The surface this binder covers is made mostly of loops, with a few strand residues and a little helix, and it mixes aromatic rings and prolines with charged side chains. It belongs to a Rieske domain-containing protein from Alphaproteobacteria, or possibly just one domain of that protein. The binder is a 90-residue minibinder with four helices.

Target sequence: MAIPEREEILVGDAAELVEGKFKIIKQGTLNIGVTRLRDGTIRAVRNRCPHKGAAICKGIIGGTWPPSAPGDLAYDREGEILVCPWHGFEYDLKTGDELYRKVPTRLRFYEVIERERKIYLLVARGAADTQDSDASAA

Starting binder sequence: GMSKKELEKMMAKIIEQKHEVQNSSDKEYEKKVKKLRKLSKKLQSKLGIEVPNAYKSYELAGVDKVLNAAMKKLGIDPNESYESSKKLLQ

Structure prediction before any mutation:
Amino acid sequence: MAIPEREEILVGDAAELVEGKFKIIKQGTLNIGVTRLRDGTIRAVRNRCPHKGAAICKGIIGGTWPPSAPGDLAYDREGEILVCPWHGFEYDLKTGDELYRKVPTRLRFYEVIERERKIYLLVARGAADTQDSDASAA
Amino acid sequence: GMSKKELEKMMAKIIEQKHEVQNSSDKEYEKKVKKLRKLSKKLQSKLGIEVPNAYKSYELAGVDKVLNAAMKKLGIDPNESYESSKKLLQ
């Protein structure tokens, strides 16, 4: 069966992925941060904030302070929230959704494969070799 | 000297202002973040706490660390509060 080509990009050994930190993969036009969440899930996120293009994987993985009355203060979701380093917008690392904004943006995720204790990214063939200037057909 | 009630009120105001910043237009962002900084610095001064150096370049993440430290001054571990909420919902 003929299907569109895909290629695997080696991220590294699975043991290299620690909670709370991104391993950055820069190759061609790709700029991707890879981390492991507390539940063991591996997330690969485009390292570009949807608002203004900050390197969002330089941000903080932590929790959040939901709206609360003084007697009901609670910190929530430690290890699940990515905070953009420029403007502090908060993203759910499980769903990609931005929190608390009326018109939310969303993180871009990439597919990840764990095979024989190694982690790979699945990308379209040539994505790691292509410069964005070649997409300027208009 | 800050009473528990005063501290909780200041923390709630900071959280409210943080959400105001997160929902601001680009035009309003700088004004609202400036107000957030003032509230955060007032709390830091009252409690003798600082934003850790690693977080000083982060606006809202730095504020979260101030709030976490303030909650510990109330005798409440932020992670313990989270676990208690999970138990109630489950």

Every structure and outcome here is computed, not measured. Each candidate mutates the incumbent, meaning the leading design at that point, and is compared with it. Mutations are always in the binder, and target residues are identified as such.

## Candidate 1

M10 in helix 1, V33 in helix 2, and loop residues G48 and A54 have no lasting contact with the target. Does M10F+V33M+G48D+A54E enhance binding?

No, predicted binding is essentially unaltered, and the starting design stays. The new side chains make no lasting contact either, so the added bulk and negative charge probably lie too far away to matter.

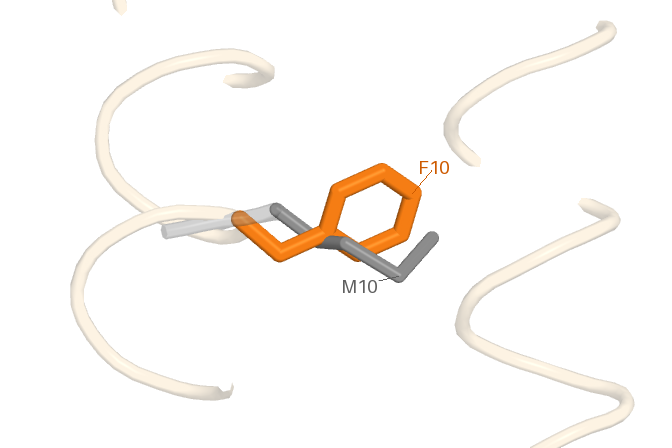
M10F, with no target residue near enough to draw; close-ups show the old side chain in gray, the new one in orange and target residues in blue. Only one of the repeated predictions is pictured each time, with dashes for its possible hydrogen bonds; some don't hold up in repeat predictions, and the text doesn't count them.

## Candidate 2

L60, in helix 3, rests against the target's G88. I need a binder at least as good as the incumbent. Does L60W clear that bar?

No, it is predicted to fall short. Tryptophan reaches the target's H87 as well as G88, but the binder's N68 loses its hold on the target's W65 and Y75, and its Y58 leaves the target's I60. The large ring may wedge neighboring parts of the binder out of place.

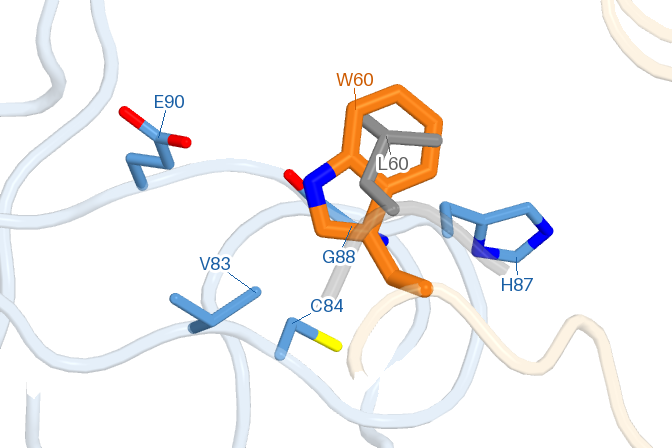
L60W beside the target's V83, C84, H87, G88 and E90.

## Candidate 3

Y55, in the loop before helix 3, leans on the target's I60. Is Y55F an upgrade?

No, it is a predicted downgrade. Phenylalanine lacks only the hydroxyl, yet here it loses touch with the target. The loop may settle differently, but no lost hydrogen bond to the target explains the change.

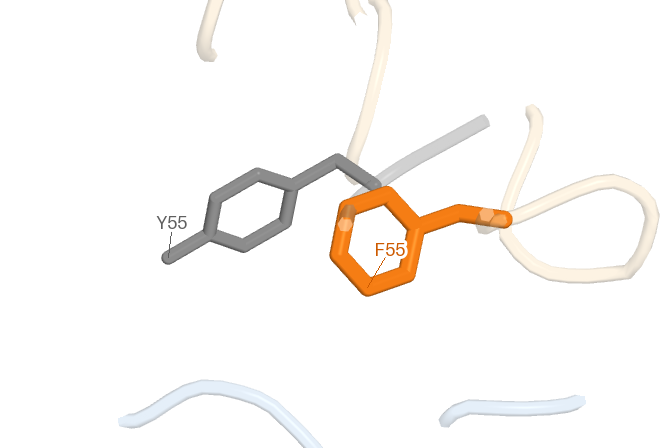
Y55F, with the old binder overlaid on the new pose and no target residue near enough to draw.

## Candidate 4

In helix 1, K18 forms a salt bridge with the target's E90, while Q22 hydrogen-bonds to E90 and the backbone of the target's G88, and through its own backbone to R101. Loop residue S24 grazes that arginine, and M71 in helix 3 lies against the target's W65 and L73. How would K18Y+Q22K+S24G+M71F change engagement with the target?

It weakens predicted engagement greatly. The binder can no longer be placed reliably, so there are no new contacts to interpret. Disrupting the polar network around the target's E90 is a plausible cause, though no mutation can be singled out.

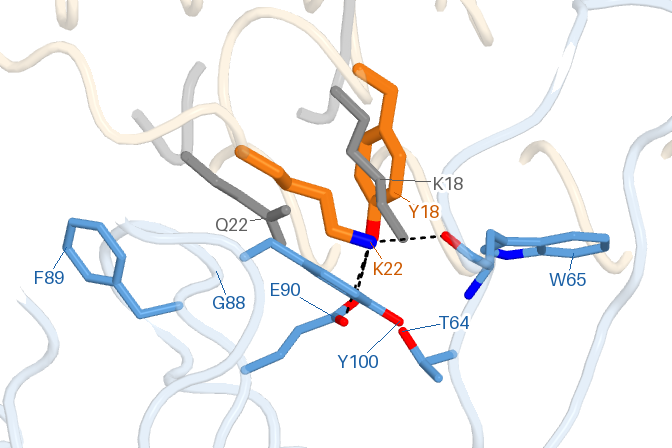
Q22K and K18Y with the target's T64, W65, G88, F89, E90 and Y100.

## Candidate 5

H19, in helix 1, hydrogen-bonds to the backbone of the target's W65 and nestles against P67 and Y100. Rank H19Y against the incumbent: which binds more strongly?

The incumbent does, by a wide predicted margin. Tyrosine still meets the target's P67 and Y100 but loses the hydrogen bond, and the binder's Q22 loses its bond to the target's E90. The binder's Y55 and Y58 also give up contacts. A larger ring probably fits this spot poorly and disturbs the wider interface.

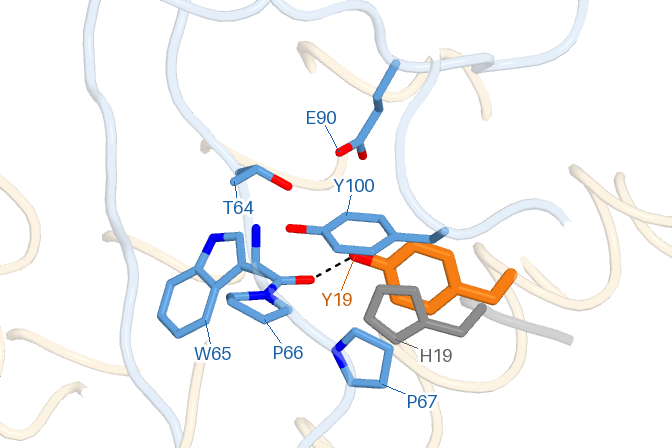
H19Y among the target's T64, W65, P66, P67, E90 and Y100.

## Candidate 6

D64, in helix 3, touches the target's W65 and sits near the like-charged E90. In helix 4, N79 brushes the target's Y75 and E78, while E80 and S81 have no lasting contacts. Does binding get worse or better with D64G+N79K+E80K+S81R?

Better, the prediction suggests, and this becomes the incumbent. G64 only skims the target's W65, K79 settles against Y75 and E78, and R81 hydrogen-bonds to the backbone of L73. K80 stays free. The binder's D26 also gains a hydrogen bond to the target's H51. Relieving charge repulsion and bringing long, basic side chains to an acidic loop could both help, but their shares cannot be separated.

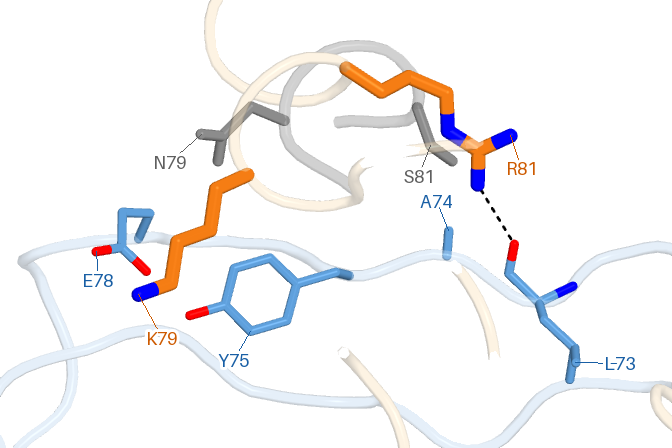
N79K and S81R beside the target's L73, A74, Y75 and E78.

## Candidate 7

V21, in helix 1, makes glancing contact with the target's F89. Does V21M enhance binding?

No, modelled binding is about the same, so valine stays. Methionine only brushes the target's H87 and F89. The binder gains contacts through K18, A61 and K65 but loses polar ones through D26 and Y29, and these changes may cancel.

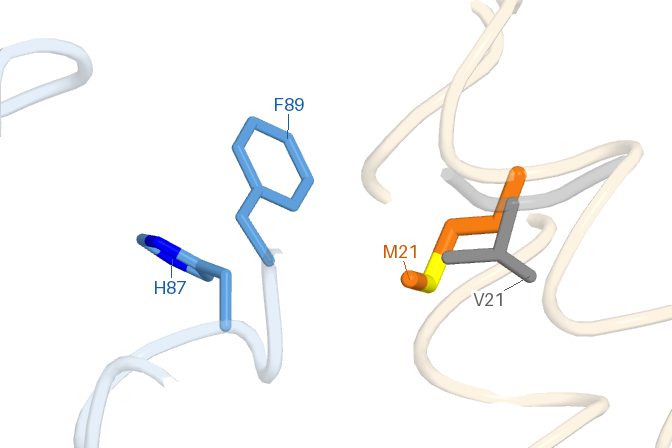
V21M near the target's H87 and F89.

## Candidate 8

Along helix 1, E8 touches the target's P70 and L73, and K18 pairs with E90. H19 bonds to the target's W65 backbone beside P66, P67 and Y100, and Q22 bonds to G88 and R101 beside F89. Is E8D+K18G+H19F+Q22I at least as good as the incumbent?

No, it is predicted to fall far short. D8 keeps only the target's P70, G18 forfeits the salt bridge, and F19 keeps only Y100. I22 lies against the target's F89, Y100 and R101 and retains the backbone bond to R101, but its side chain cannot hydrogen-bond. This patch seems to need polar partners, and F19 echoes the bulky ring of H19Y, although the blame cannot be divided.

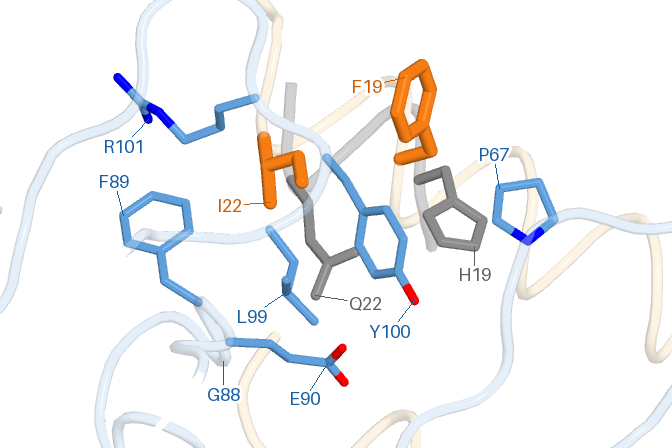
Q22I and H19F with the target's P67, G88, F89, E90, L99, Y100 and R101.

## Candidate 9

Y29, in helix 2, rests on the target's H87 and bonds to its backbone. In helix 3, L67 touches the target's W65, while N68 hydrogen-bonds to W65 and meets Y75. E83, in helix 4, forms a salt bridge with the target's R38. Is Y29Q+L67K+N68F+E83D an upgrade?

No, the prediction is a downgrade, with the binder sitting differently. Q29 stays against the target's H87 but bonds to H51 instead, and K67 still touches W65. F68 and D83 disengage. Phenylalanine cannot replace asparagine's hydrogen bond, and aspartate may be too short for the salt bridge; either could contribute.

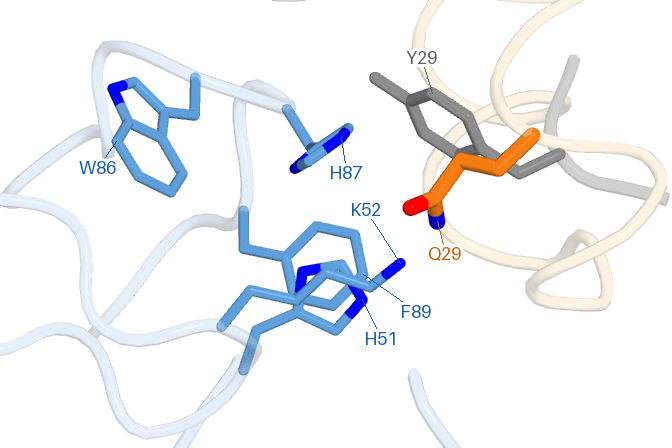
Y29Q with the target's H51, K52, W86, H87 and F89.

## Candidate 10

N23, at the end of helix 1, hydrogen-bonds to the backbone of the target's K102. How would N23Q change engagement?

It strengthens predicted engagement and joins the incumbent. The longer glutamine gives up that bond and only grazes the target's Y100 and K102, so its own contacts do not explain the gain. A subtle resettling might: the binder's K18 now bonds to the target's W65 backbone, Q22 trades the target's F89 for Y100, and L60 picks up F89.

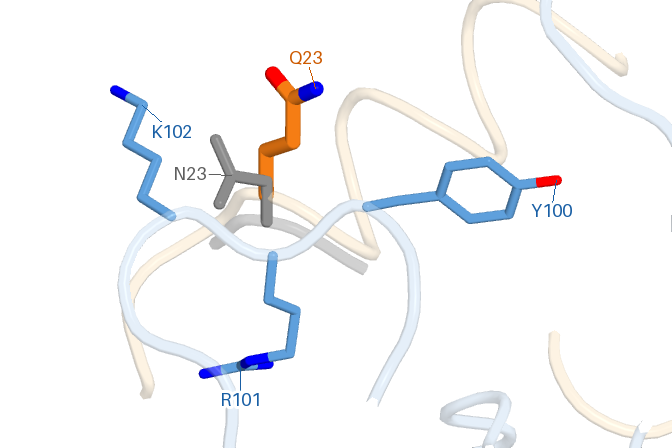
N23Q beside the target's Y100, R101 and K102.

## Candidate 11

S85, in helix 4, has no lasting target contact. Which binds more strongly, S85Y or the incumbent?

Neither; they look equivalent in the prediction, and serine stays. Tyrosine finds no partner either, and an aromatic ring presumably adds little without a surface to cover.

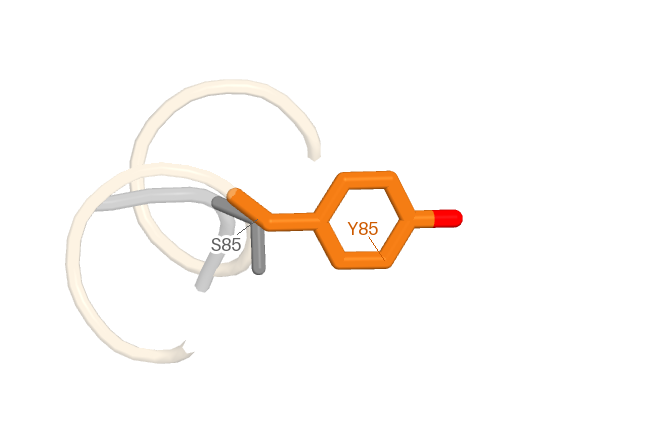
S85Y, with no target residue near enough to draw.

## Candidate 12

G64, in helix 3, just skims the target's W65. Does binding get worse or better with G64Y?

Worse, according to the prediction. Tyrosine presses against the target's I60, G63, W65 and V83 and hydrogen-bonds to Y75 and the G63 backbone. However, the binder's E8 loses the target's P70, and its K18 and D26 lose hydrogen bonds to the target's W65 and H51. Filling this space may prop helices 1 and 2 away, so a well-connected side chain can still carry a net cost.

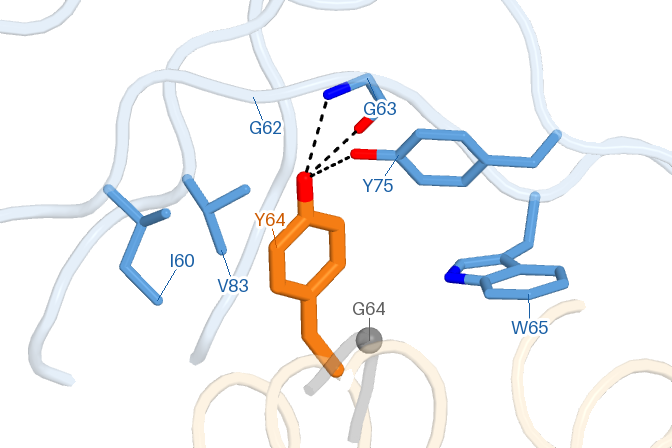
G64Y among the target's I60, G62, G63, W65, Y75 and V83.

## Candidate 13

E83, in helix 4, pairs with the target's R38. Does E83Y enhance binding?

No, it sharply reduces predicted binding. The salt bridge disappears, and Y83 lies against the target's Y75, bonding to it backbone to backbone. New backbone bonds from the binder's R81 and S85 suggest that helix 4 rearranges, while K18 and Q22 lose hydrogen bonds to the target's W65 and E90. Together with the lost contact of E83D, this suggests that glutamate's charge and reach help position this end of the binder.

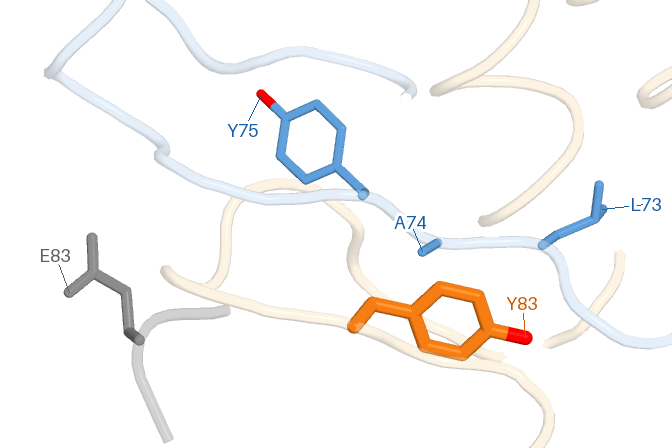
E83Y near the target's L73, A74 and Y75, with the old binder overlaid on the new pose.

## Candidate 14

G62, in helix 3, has no lasting target contact. Does G62I at least match the incumbent?

Yes, it is predicted to surpass it, and the mutation is kept. Isoleucine does not engage the target either, but the binder's Y58 gains a backbone-to-backbone hydrogen bond with the target's W86. Replacing a flexible glycine may steady helix 3 and the loop before it, an indirect effect that the contacts cannot confirm.

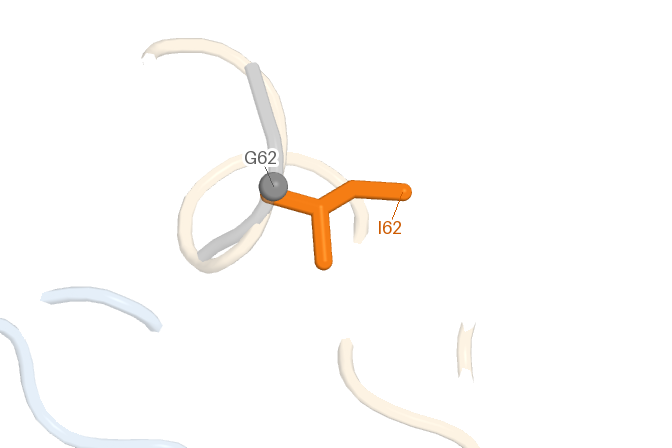
G62I, with no target residue near enough to draw.

## Candidate 15

M11, in helix 1, touches the target's W65 and L73. Y29 lies against the target's H87 and F89 and bonds to the H87 backbone, R81 bonds to the target's L73 backbone, and terminal Q90 is free. Is M11L+Y29N+R81Y+Q90W an upgrade?

No, it is a computed downgrade. L11 keeps only the target's L73, while N29, Y81 and W90 make no lasting contact. Leucine and asparagine probably lack the reach of the residues they replace, and tyrosine does not reproduce arginine's bond. Which loss matters most is unresolved.

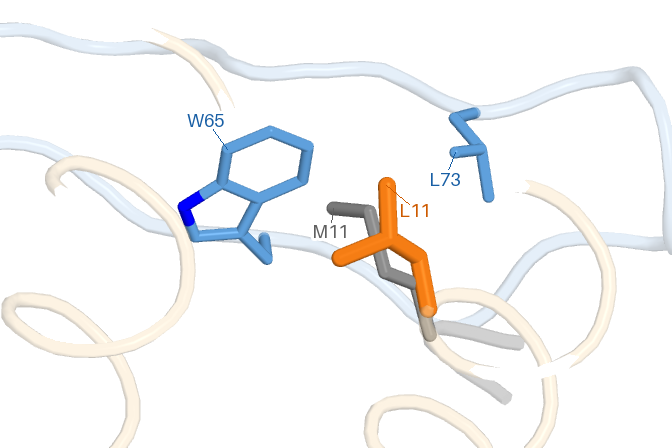
M11L beside the target's W65 and L73.

## Candidate 16

L60 now lies across the target's H87, G88 and F89. How would L60M change engagement?

It leaves predicted engagement about unchanged, so leucine stays. Methionine keeps the target's H87 and G88 but loses F89, while the binder's Y55 and S57 gain contact with the target's P85 and W86. A flexible side chain near leucine's size seems to fit where tryptophan does not.

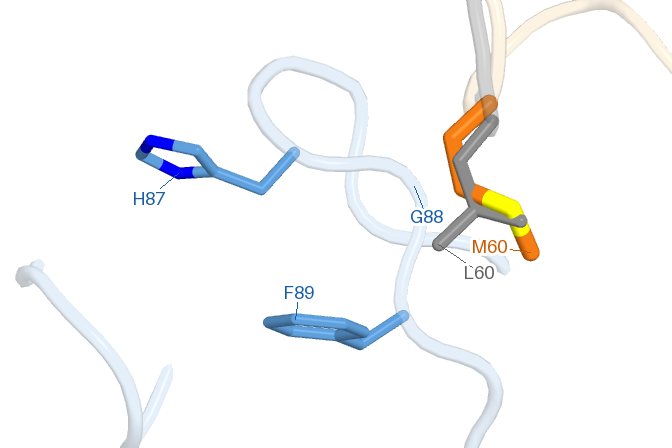
L60M with the target's H87, G88 and F89.

## Candidate 17

H19 bonds to the target's W65 backbone amid P66, P67 and Y100. In helix 3, L60 covers the target's H87 through F89, A61 touches P85, and M71 meets W65 and L73. Which binds more strongly, H19Y+L60I+A61Y+M71A or the incumbent?

The incumbent is predicted to be far stronger. Y19 loses the bond to the target's W65 and the contact with P66. Binder I60 keeps only the target's G88, Y61 moves to the target's I60, and A71 loses L73. Backbone bonds to the target's P85 and W86 also vanish. H19Y is very costly alone and could account for much of this, without clearing the other mutations.

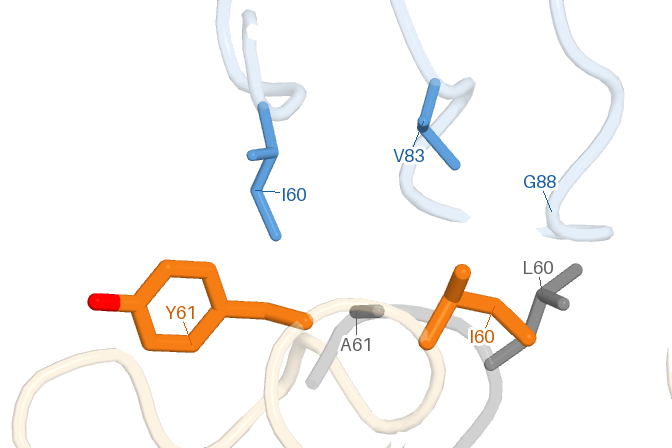
A61Y and L60I near the target's I60, V83 and G88, with the old binder overlaid on the new pose.

## Candidate 18

H19 bonds to the target's W65 backbone and touches P66, P67 and Y100. Y55 rests on the target's K58, L60 covers H87 through F89, and K86 in helix 4 is free. Does binding get worse or better with H19N+Y55F+L60I+K86R?

Most likely neither: the prediction is about level, and the incumbent stays. N19 keeps only the target's P67, and binder I60 only G88. F55 meets the target's G59, I60 and P85, while R86 touches the like-charged R38. Gains may be masking losses. Still, N19 loses histidine's hydrogen bond with no net penalty here, suggesting that bulk is the greater problem for Y19 and F19. Y55F, unfavorable alone in the starting design, seems to depend on context.

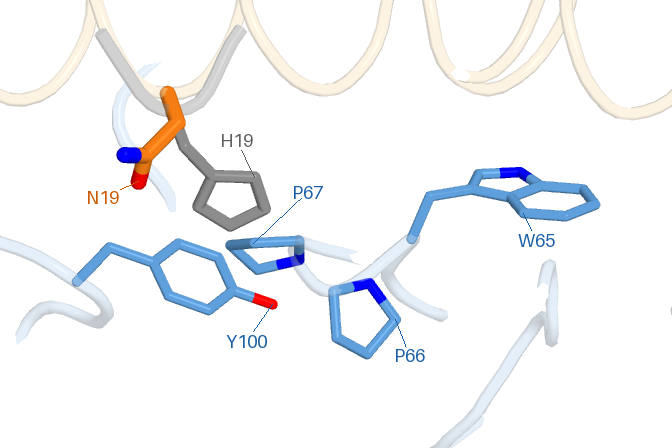
H19N with the target's W65, P66, P67 and Y100.

## What the target wants

The best design is candidate 14, which carries N23Q+G62I+D64G+N79K+E80K+S81R. It has a confidently modelled interface and is predicted to bind far better than the start.

Final binder sequence: GMSKKELEKMMAKIIEQKHEVQQSSDKEYEKKVKKLRKLSKKLQSKLGIEVPNAYKSYELAIVGKVLNAAMKKLGIDPKKRYESSKKLLQ

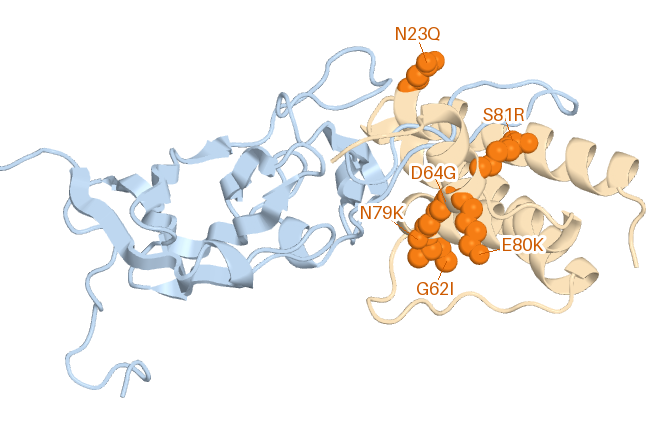
The final complex, with the target in pale blue, the binder in pale orange and side chains that differ from the start as orange spheres.

The predictions favor a binder that surrounds the target's W65 and L73 with nonpolar side chains, here M11, I15, L67 and M71, and offers W65 a hydrogen bond through N68. They favor keeping K18 and Q22 as polar partners for the target's E90, a compact residue such as histidine at binder position 19, and glutamine over asparagine at 23.

Along the target's P85 to F89, the modelled interface relies on the binder's Y29, backbone bonds from S57 and Y58, and a medium-sized nonpolar residue at 60. Isoleucine is favored over glycine at binder position 62, apparently for indirect support. In helix 4, the predictions favor glutamate at 83 for the target's R38, and basic residues at 79 to 81 together with glycine at 64, a combination tested only as a group.

They disfavor large rings at binder positions 19, 60, 64 and 83, and stripping the polar side chains from helix 1. New contacts are worth little in these predictions when they cost the ones that seat the rest of the binder.